# Tuning a minibinder against carbon monoxide dehydrogenase

The starting design is an 80-residue minibinder with four helices, and it lays its second helix across a largely hydrophobic patch of carbon monoxide dehydrogenase from Deinococcus. Every structure and outcome here is a computed view of the interface, with no lab measurement behind it.

Target sequence: MPVSQHLFQGSNVVAAPREQVWAMLQDPAVLSRVVPGLSQAERRPDGQMSAVLNVGVGPVKGRFNTLVRVLSAQPPEQLNLEVQGKTITGTAILRAEFTLTDLGASTRVDWTAAPSLSGLLAGVGGKLIESKARDAGAGQRYADRFFSRLSQEAPVRGA

Starting design: ESKLERLMKKAARIMKKAKKKGFPKKVGLIIYHIAISYGIFAEEEDLDELEEIFDELEEAVDDKNEEEFYAVLKKYFGIQ

Folding the sequences together gives this model.
């Protein structure tokens, strides 16, 4: 009911060295380009990141004030984040863990994502999340889009 | 125009209609949150269900029937 018990997990290969993937996952500018609707992303003095996530299509729009906290980190191989988004009628929390394996020019990212919703979001959003948890590929499809965009942010080895 | 965008326009229309017909403010907020939740989480395959939900909510609003409105919510979401 109020606490989501669903854990999404999967694996992706990012076409960038591990140190670069590590940096990109925590770079406000990169995340603003990779995460649709994310704006005003900035690193705070305490190391946390704040941003505004704008969602919606056409005339129906929403705004989440977001805060990303590093729960733990073992650079450059393990990162545990909490993303909290607040709106006037609810809170969404995503706990995400990334484990990065060095493949040389590429990096394997083993990830988990555990969403939790409260307020009015929990009723409808919870039903949709529960449905997606029963779909074995849903989390991987979201991750594929995210990590594909992240790969595109890697510097091109030009001349 | 995508199906999602068309359905979001439908949601906005239902919200305006509910306000004009004197429904409590929370009715409009509920429609809004359904729309936002589907906008965030839904995939193409979820949009047929969303259309059914909005059709039934709109019917309840057209009928000025708040009890019918909450019955739709219970049917699809288990919400009182």
């Amino acid at each position: 009911m109020p606490v989501s018990q669903h854990l999404f997990q999967g694996s992706n290969v990012v076409a960038a060295p591990r140190e670069q993937v590590w940096a990109m996952l925590q770079d406000p500018a990169v995340l603003s380009r990779v995460v649709p609707g994310l704006s005003q992303a900035e690193r705070r003095p305490d190391g946390q990141m704040s941003a505004v996530l704008n969602v919606g299509v056409g005339p129906v729009k929403g705004r989440f004030n977001t805060l990303v906290r590093v729960l733990s980190a073992q650079p450059p191989e393990q990162l545990n984040l909490e993303v909290q988004g607040k709106t006037i009628t609810g809170t969404a929390i995503l706990r995400a863990e990334f484990t990065l394996t060095d493949l040389g020019a590429s990096t394997r990212v083993d990830w988990t994502a555990a969403p939790s919703l409260s307020g009015l979001l929990a009723g409808v959003g919870g039903k949709l999340i529960e449905s997606k948890a029963r779909d074995a590929g849903a989390g991987q499809r979201y991750a594929d889009r995210f990590f594909s965009r992240l790969s595109q942010e890697a510097p091109v080895r030009g001349a | 125009e995508s199906k999602l965008e068309r359905l979001m326009k439908k949601a906005a229309r239902i919200m305006k209609k509910a306000k004009k017909k004197g429904f409590p403010k929370k009715v409009g907020l509920i429609i809004y949150h359904i729309a936002i939740s589907y906008g965030i989480f839904a995939e193409e395959e979820d949009l047929d269900e969303l259309e059914e939900i909005f059709d039934e909510l709109e019917e309840a609003v057209d009928d000025k029937n708040e009890e019918e409105f909450y019955a739709v919510l219970k049917k699809y979401f288990g919400i009182q």

On one side, helix 2 meets the target's strands and loop from Val55 to Phe64, where helix 1 also rests. On the other, it meets a helical stretch of the target from Leu120 to Ile129, which the binder's C-terminal end also reaches. Just past helix 2, acidic binder residues face the target's Lys132, Asp135 and Arg141. Each round mutates the best design so far and is compared with it.

## Round 1: I30V/S37L

Both mutations are in helix 2, where Ile30 has no consistent contact with the target and Ser37 rests against the target's Val124. The pair is predicted to be helpful and is carried forward.

Val30 touches the target's Leu120, while Leu37 reaches its Leu121 as well as Val124. Replacing a small polar side chain with leucine plausibly suits this greasy surface, though neither mutation can take the credit alone.

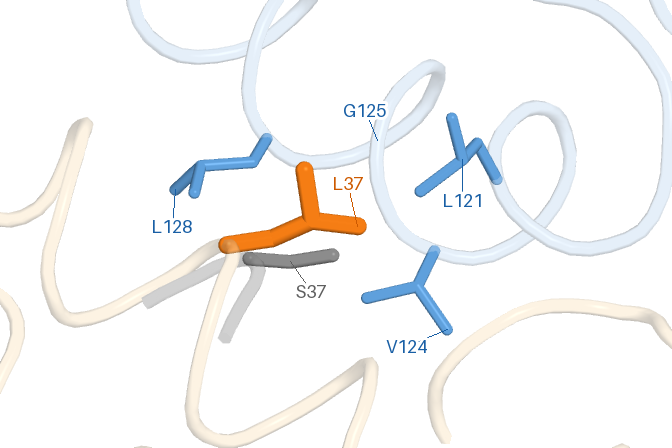
S37L, with the old side chain in gray, the new one in orange, and target residues Leu121, Val124, Gly125 and Leu128 in blue. Here and below, any dashes link polar atoms that lie close in one sampled model; some don't hold up in repeat predictions, and the text doesn't count them.

## Round 2: A11I/Y38V

Ala11 in helix 1 grazes the target's Val60, and Tyr38 in helix 2 leans on its Leu128. The result is a large predicted loss, so both mutations are dropped.

Ile11 finds no lasting contact, Val38 hardly reaches Leu128, and salt bridges from the binder's Glu43 and Asp46 to the target's Arg141 and Lys132 disappear. Valine may be too short to replace the ring, or isoleucine may crowd the binder's fold.

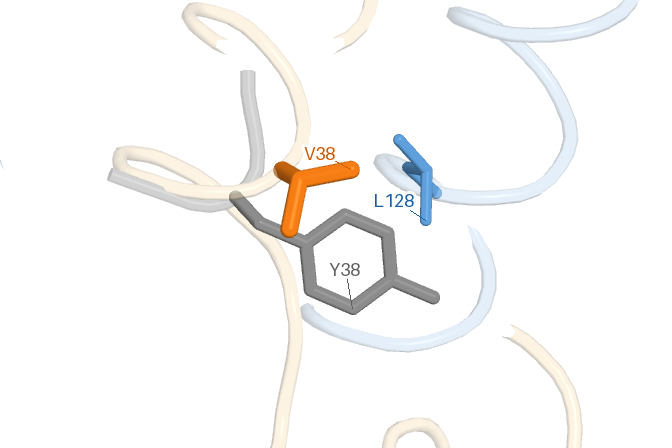
Y38V beside the target's Leu128.

## Round 3: A12W

Ala12 in helix 1 sits against Pro59 in the target's loop. Tryptophan here is predicted to be harmless, but brings no gain and is not kept.

Trp12 touches the same proline, and the binder's Leu29 picks up the target's Thr89. The much larger ring finds no new partner, which may be why little changes.

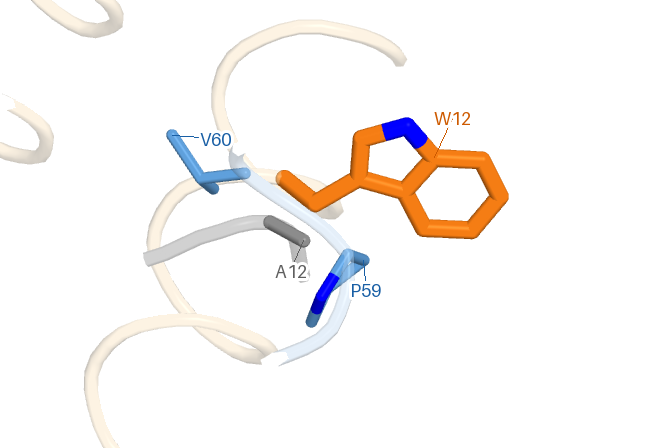
A12W with the target's Pro59 and Val60.

## Round 4: G39I

Gly39 lies in helix 2, with no side chain and no stable contact with the target. Isoleucine brings a large predicted gain and joins the best design so far.

Ile39 nestles against the target's Gly56, Val57 and Val60. Across the helix, the binder's Leu37 and Phe41 also reach the target's Gly125 and Ile129, respectively. The new side chain probably fills a hydrophobic gap, and replacing a flexible glycine may steady the helix too.

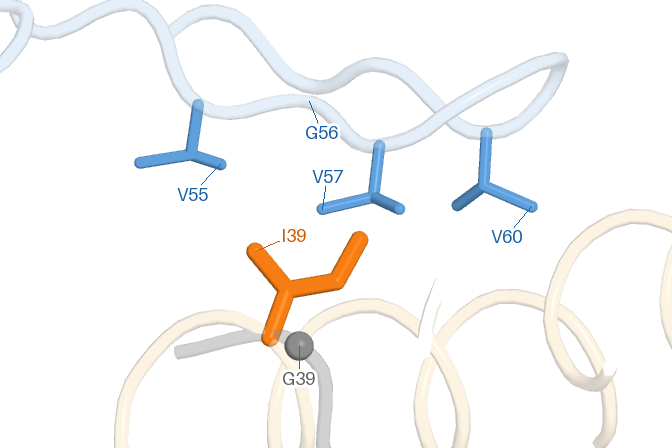
G39I with the target's Val55, Gly56, Val57 and Val60.

## Round 5: H33S

His33 in helix 2 hydrogen-bonds to the target's Thr89 and presses against both that residue and Leu121. The change to serine is predicted to be helpful, and it stays.

Ser33 keeps the hydrogen bond without the packing. Meanwhile, the binder's Leu29 and Tyr32 settle onto Thr89, and its Ile40 meets the target's Phe64. A smaller polar group seems to let its neighbors come closer.

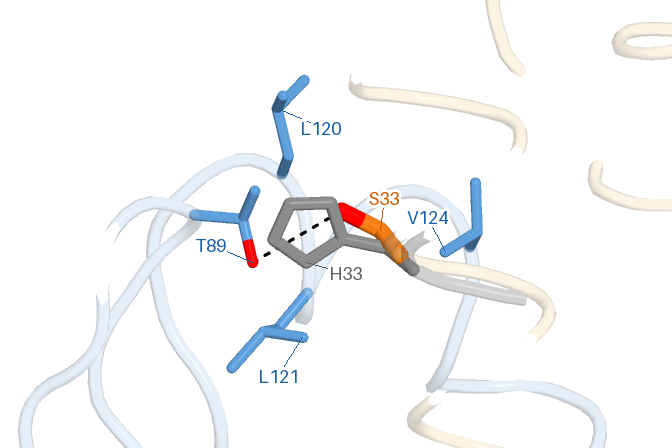
H33S with the target's Thr89, Leu120, Leu121 and Val124.

## Round 6: K9R

Lys9 in helix 1 lies along the target's Pro59. Arginine is predicted to make no real difference, so lysine remains.

Arg9 holds the same contact, and the binder's Lys26 now touches the target's Leu120. Lysine and arginine both carry a positive charge on a long stem, and either stem probably serves against proline.

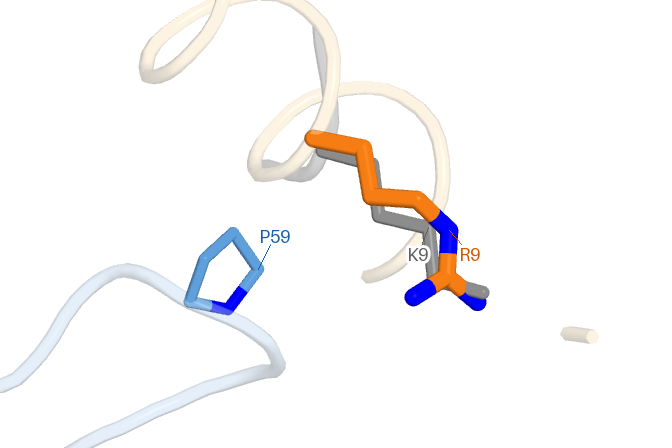
K9R beside the target's Pro59.

## Round 7: V30F/L37T

In the best design so far, Val30 only brushes the target's Leu120 and Val124, while Leu37, further along helix 2, covers its Leu121, Val124 and Gly125. The pair is neutral in the prediction and is not adopted.

Phe30 makes fuller contact with Leu120 and Val124, and Thr37 touches the target's Gly125 and Leu128. Better packing at one position may offset poorer packing at the other, but the effects cannot be separated.

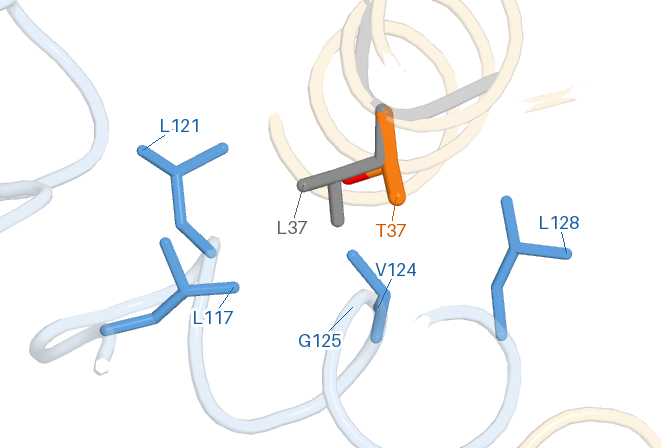
L37T with the target's Leu117, Leu121, Val124, Gly125 and Leu128.

## Round 8: S33F

Ser33 in helix 2 offers a hydrogen bond to the target's Thr89. Phenylalanine is predicted to be harmful, and serine is retained.

The ring touches the target's Thr87, Thr89 and Leu121 but cannot make that bond. The binder's Tyr32, Leu37 and Ile40 give up contacts, although its Val30 and Ile36 gain some. As with histidine, bulk here may interfere with how the helix settles.

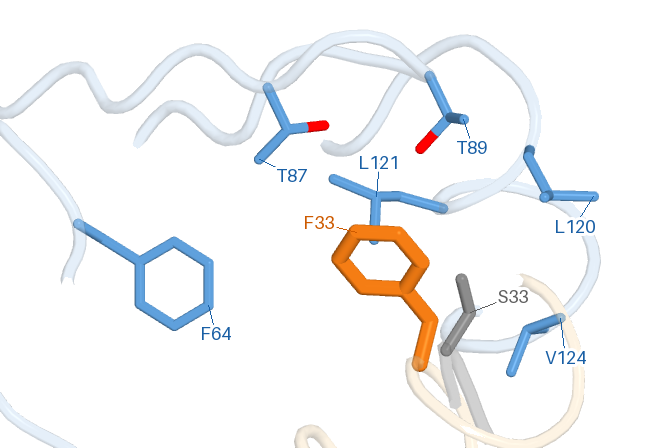
S33F among target residues including Phe64, Thr87, Thr89 and Leu121.

## Round 9: D55E

The binder's Asp55 is in helix 3 and has no regular contact with the target. Glutamate is predicted to be harmless, without earning a place in the design.

Glu55 does not engage the target either. A slightly longer side chain of the same charge, away from the interface, presumably has little to alter.

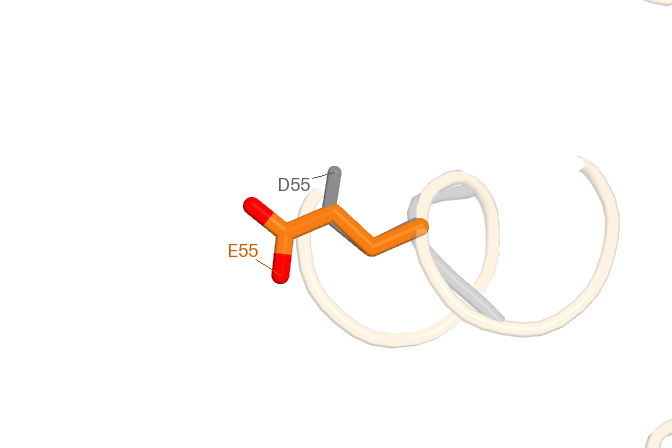
D55E, with no target residue near enough to draw.

## Round 10: E43W

Glu43, in the loop after helix 2, rests on the target's Lys132 and forms salt bridges with it and Arg141, despite the target's acidic Asp135 nearby. Tryptophan gives a predicted loss and is discarded.

Trp43 lies against the target's Leu128 and Lys132 but has no charge to pair. The binder's Glu45 switches its salt bridge from Lys132 to Arg141. The added packing apparently fails to repay the loss of glutamate's charge.

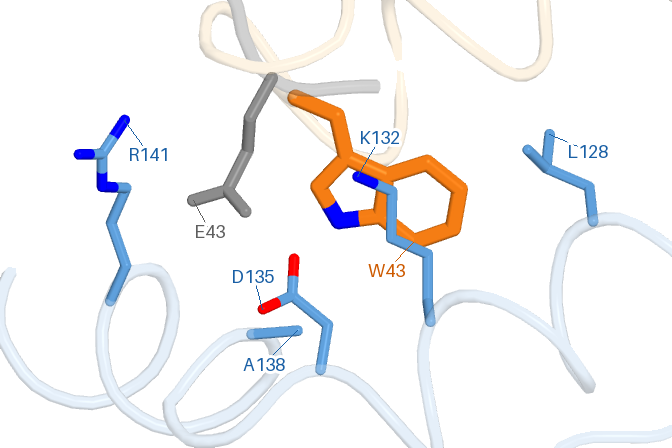
E43W with the target's Leu128, Lys132, Asp135, Ala138 and Arg141.

## Round 11: F41Y

Phe41, near the end of helix 2, sits on the target's Leu128 and Ile129. Tyrosine leaves the prediction about level and is not carried forward.

Tyr41 keeps the same partners, and the binder's Lys26 reaches the target's Leu120. The shared aromatic ring likely does the work, with the hydroxyl adding little.

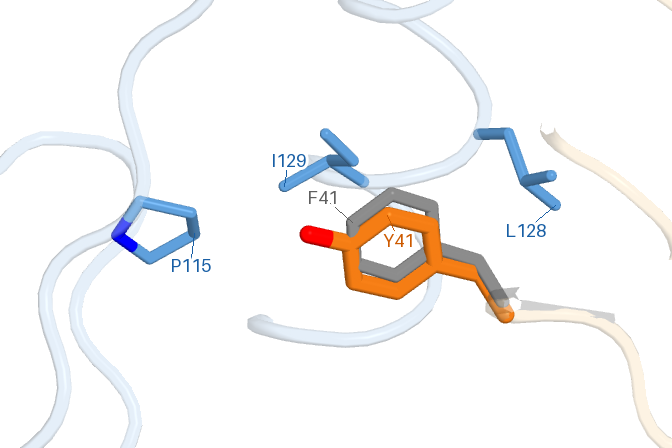
F41Y with the target's Pro115, Leu128 and Ile129.

## Round 12: I79M

Ile79, in the binder's C-terminal tail, touches the target's Gly123. Methionine brings neither a predicted gain nor a loss, so isoleucine stays.

Met79 extends to the target's Val124 as well as Gly123. Extra contact from a tail at the edge of the interface may simply be worth little.

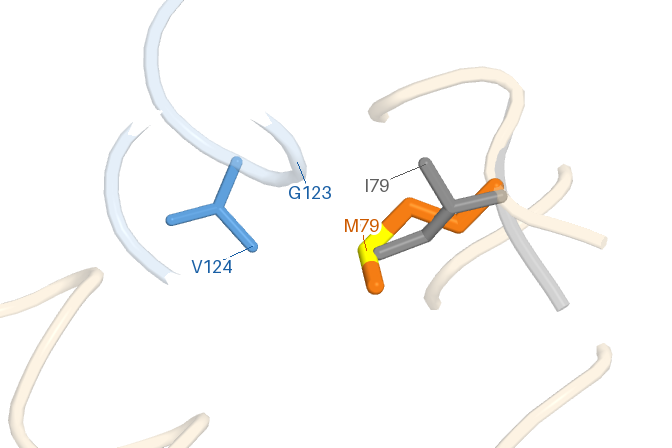
I79M beside the target's Gly123 and Val124.

## Round 13: Y32W

Tyr32 in helix 2 spreads over the target's Val60, Lys61, Ile88 and Thr89 and hydrogen-bonds to the Lys61 backbone. Tryptophan is predicted to be harmless but no improvement, and tyrosine remains.

Trp32 preserves the hydrogen bond while trading Val60 for the target's Gly62 and Thr87. Both side chains combine a broad ring with a hydrogen-bond donor, which probably makes them interchangeable here.

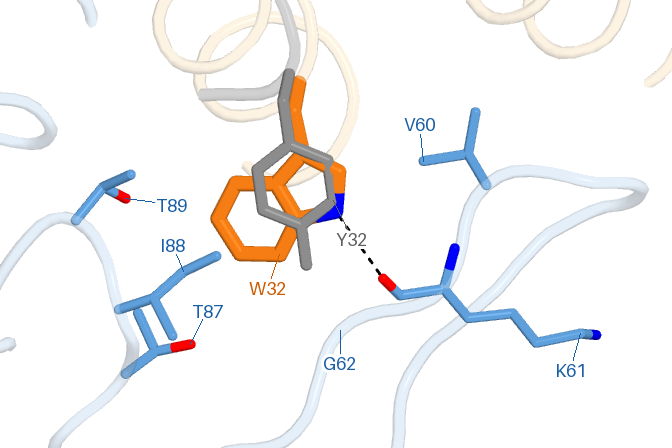
Y32W with the target's Val60, Lys61, Gly62, Thr87, Ile88 and Thr89.

## Round 14: A35F

Ala35 in helix 2 points its methyl group at the target's Val60. Phenylalanine is predicted to be very harmful and is rejected.

Phe35 still touches Val60, but in helix 1, Leu4 and Glu5 lose the target's Val57 and Lys9 loses its Pro59. New contacts from the binder's Met8 and Ile36 do not compensate. The ring likely acts as a wedge, shifting helix 1 on the target's loop.

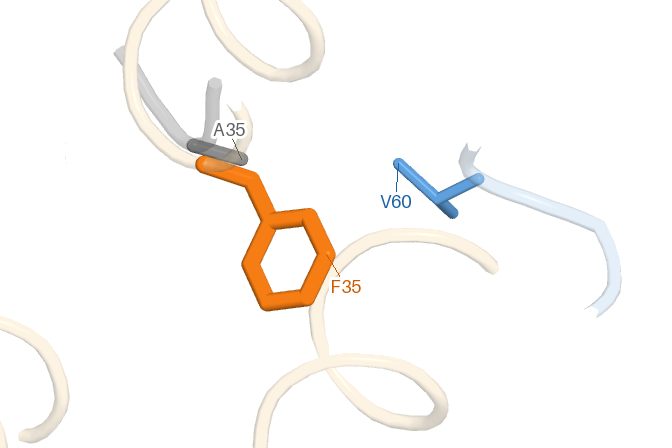
A35F beside the target's Val60.

## Round 15: E43I/Y76F

The binder's loop residue Glu43 pairs with the target's Lys132 and Arg141, while Tyr76 in helix 4 skims its Lys127. Together the mutations produce a predicted loss, and neither is kept.

Ile43 only grazes the target's Lys132 and Tyr142, and Phe76 stays marginal. The binder's Phe41 gains a backbone hydrogen bond to Tyr142, but its Glu45 loses the bridge to Lys132. Lost charge pairing is the likelier cause, though Y76F may contribute.

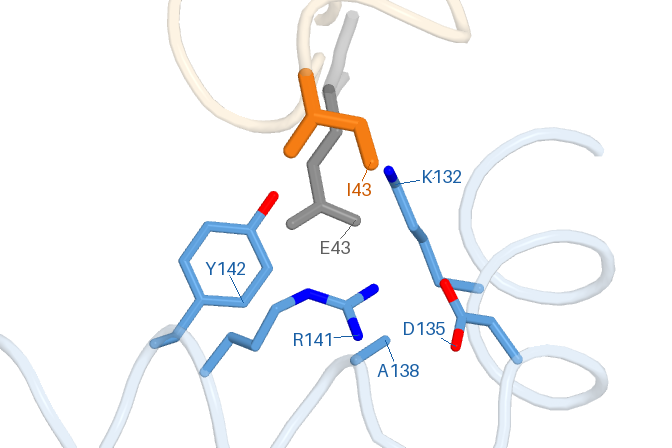
E43I with the target's Lys132, Asp135, Ala138, Arg141 and Tyr142.

## Round 16: E5Q

Glu5 in helix 1 rests against the target's Val57. The predicted effect of glutamine is neutral, and the design is left as it was.

Gln5 makes the same contact. Against a valine, the side chain's carbon atoms probably matter more than its charge.

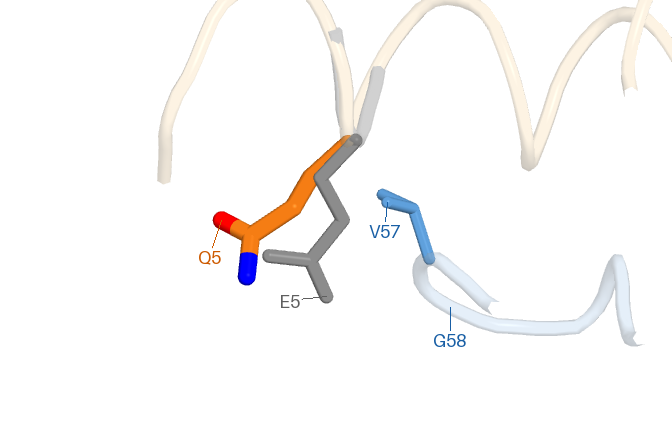
E5Q beside the target's Val57 and Gly58.

## Round 17: A12G/E43R

Ala12 in helix 1 touches the target's Pro59, and Glu43 in the binder's loop bridges to the target's Lys132 and Arg141. This combination is predicted to be harmful and is set aside.

Gly12 loses hold of the proline. Arg43 hydrogen-bonds to the target's Ser131 and lies along its Lys132 and Asp135, but brings positive charge near its Arg134. Although other hydrogen bonds form, the binder's Glu45 and Asp46 lose their bridges to Lys132. The charge reversal, the glycine or both could be responsible.

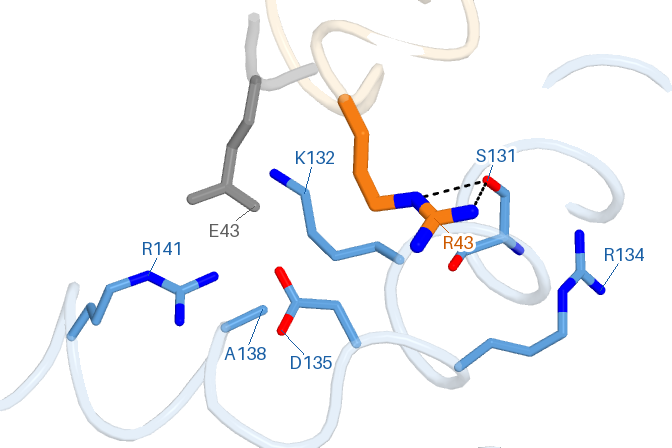
E43R among target residues including Ser131, Lys132, Arg134, Asp135 and Arg141.

## Round 18: E43Q

Glu43, the binder's salt-bridge partner for the target's Lys132 and Arg141, becomes an uncharged residue of nearly the same shape. The outcome is a predicted loss, so glutamate stays.

Gln43 manages a hydrogen bond to Arg141, but the salt bridges at this position vanish, as does the one from the binder's Glu45 to Lys132. With size essentially unchanged, this is the clearest sign that the negative charge itself matters.

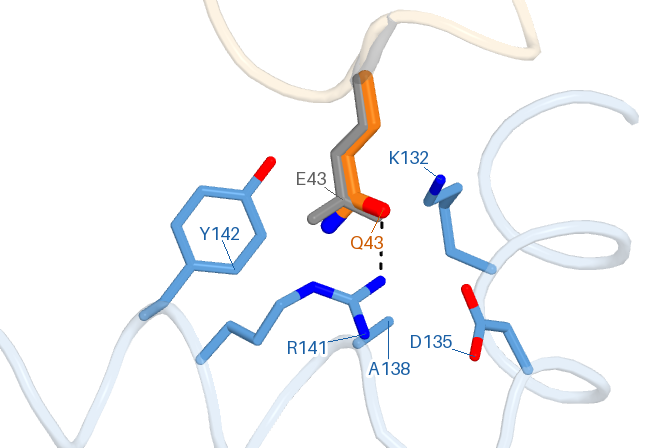
E43Q with the target's Lys132, Asp135, Ala138, Arg141 and Tyr142.

## The final design

The overall best design carries I30V/H33S/S37L/G39I, collected in rounds 1, 4 and 5. It shows a large predicted gain over the start, and its interface is modelled with confidence.

Final design: ESKLERLMKKAARIMKKAKKKGFPKKVGLVIYSIAILYIIFAEEEDLDELEEIFDELEEAVDDKNEEEFYAVLKKYFGIQ

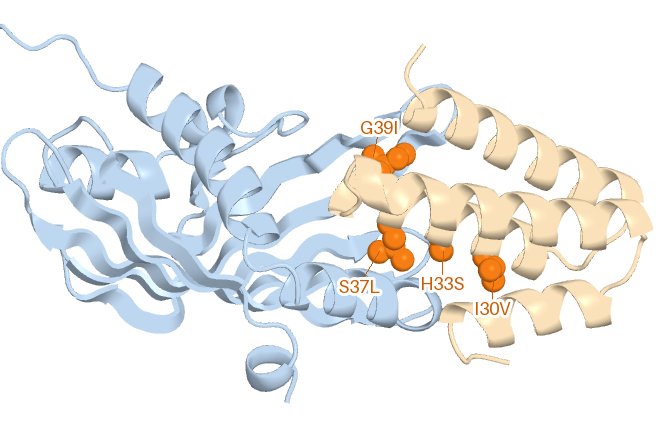
The final complex, with the target in pale blue, the binder in pale orange and the side chains that differ from the start as orange spheres.

## What this target wants from a binder

The predictions favor a central helix with hydrophobic side chains on both flanks. On one, the binder's Ile36, Ile39 and Ile40 cover the target's strands around Val57, Val60 and Phe64, and isoleucine in place of glycine at 39 gives the clearest gain. On the other, the binder's Ile34, Leu37, Tyr38 and Phe41 meet the target's Leu121, Val124, Leu128 and Ile129. The evidence for Leu37 and Tyr38 is less direct, since they change only in paired mutations.

Among polar contacts, the predictions favor a small hydrogen-bonding residue at binder position 33 facing the target's Thr89, and tyrosine or tryptophan at 32 reaching the target's Lys61 backbone. They also favor a negative charge at 43, where glutamate faces the target's Lys132 and Arg141 with the binder's Glu45 and Asp46 alongside.

They argue against a bulky ring at binder positions 33 and 35, against removing the charge at 43, and against the A11I/Y38V pair. Conservative swaps at the rim, such as those at 5, 9 and 79, change little. On this surface, added bulk appears to pay where it fills a gap, and to cost where it displaces contacts the binder already makes.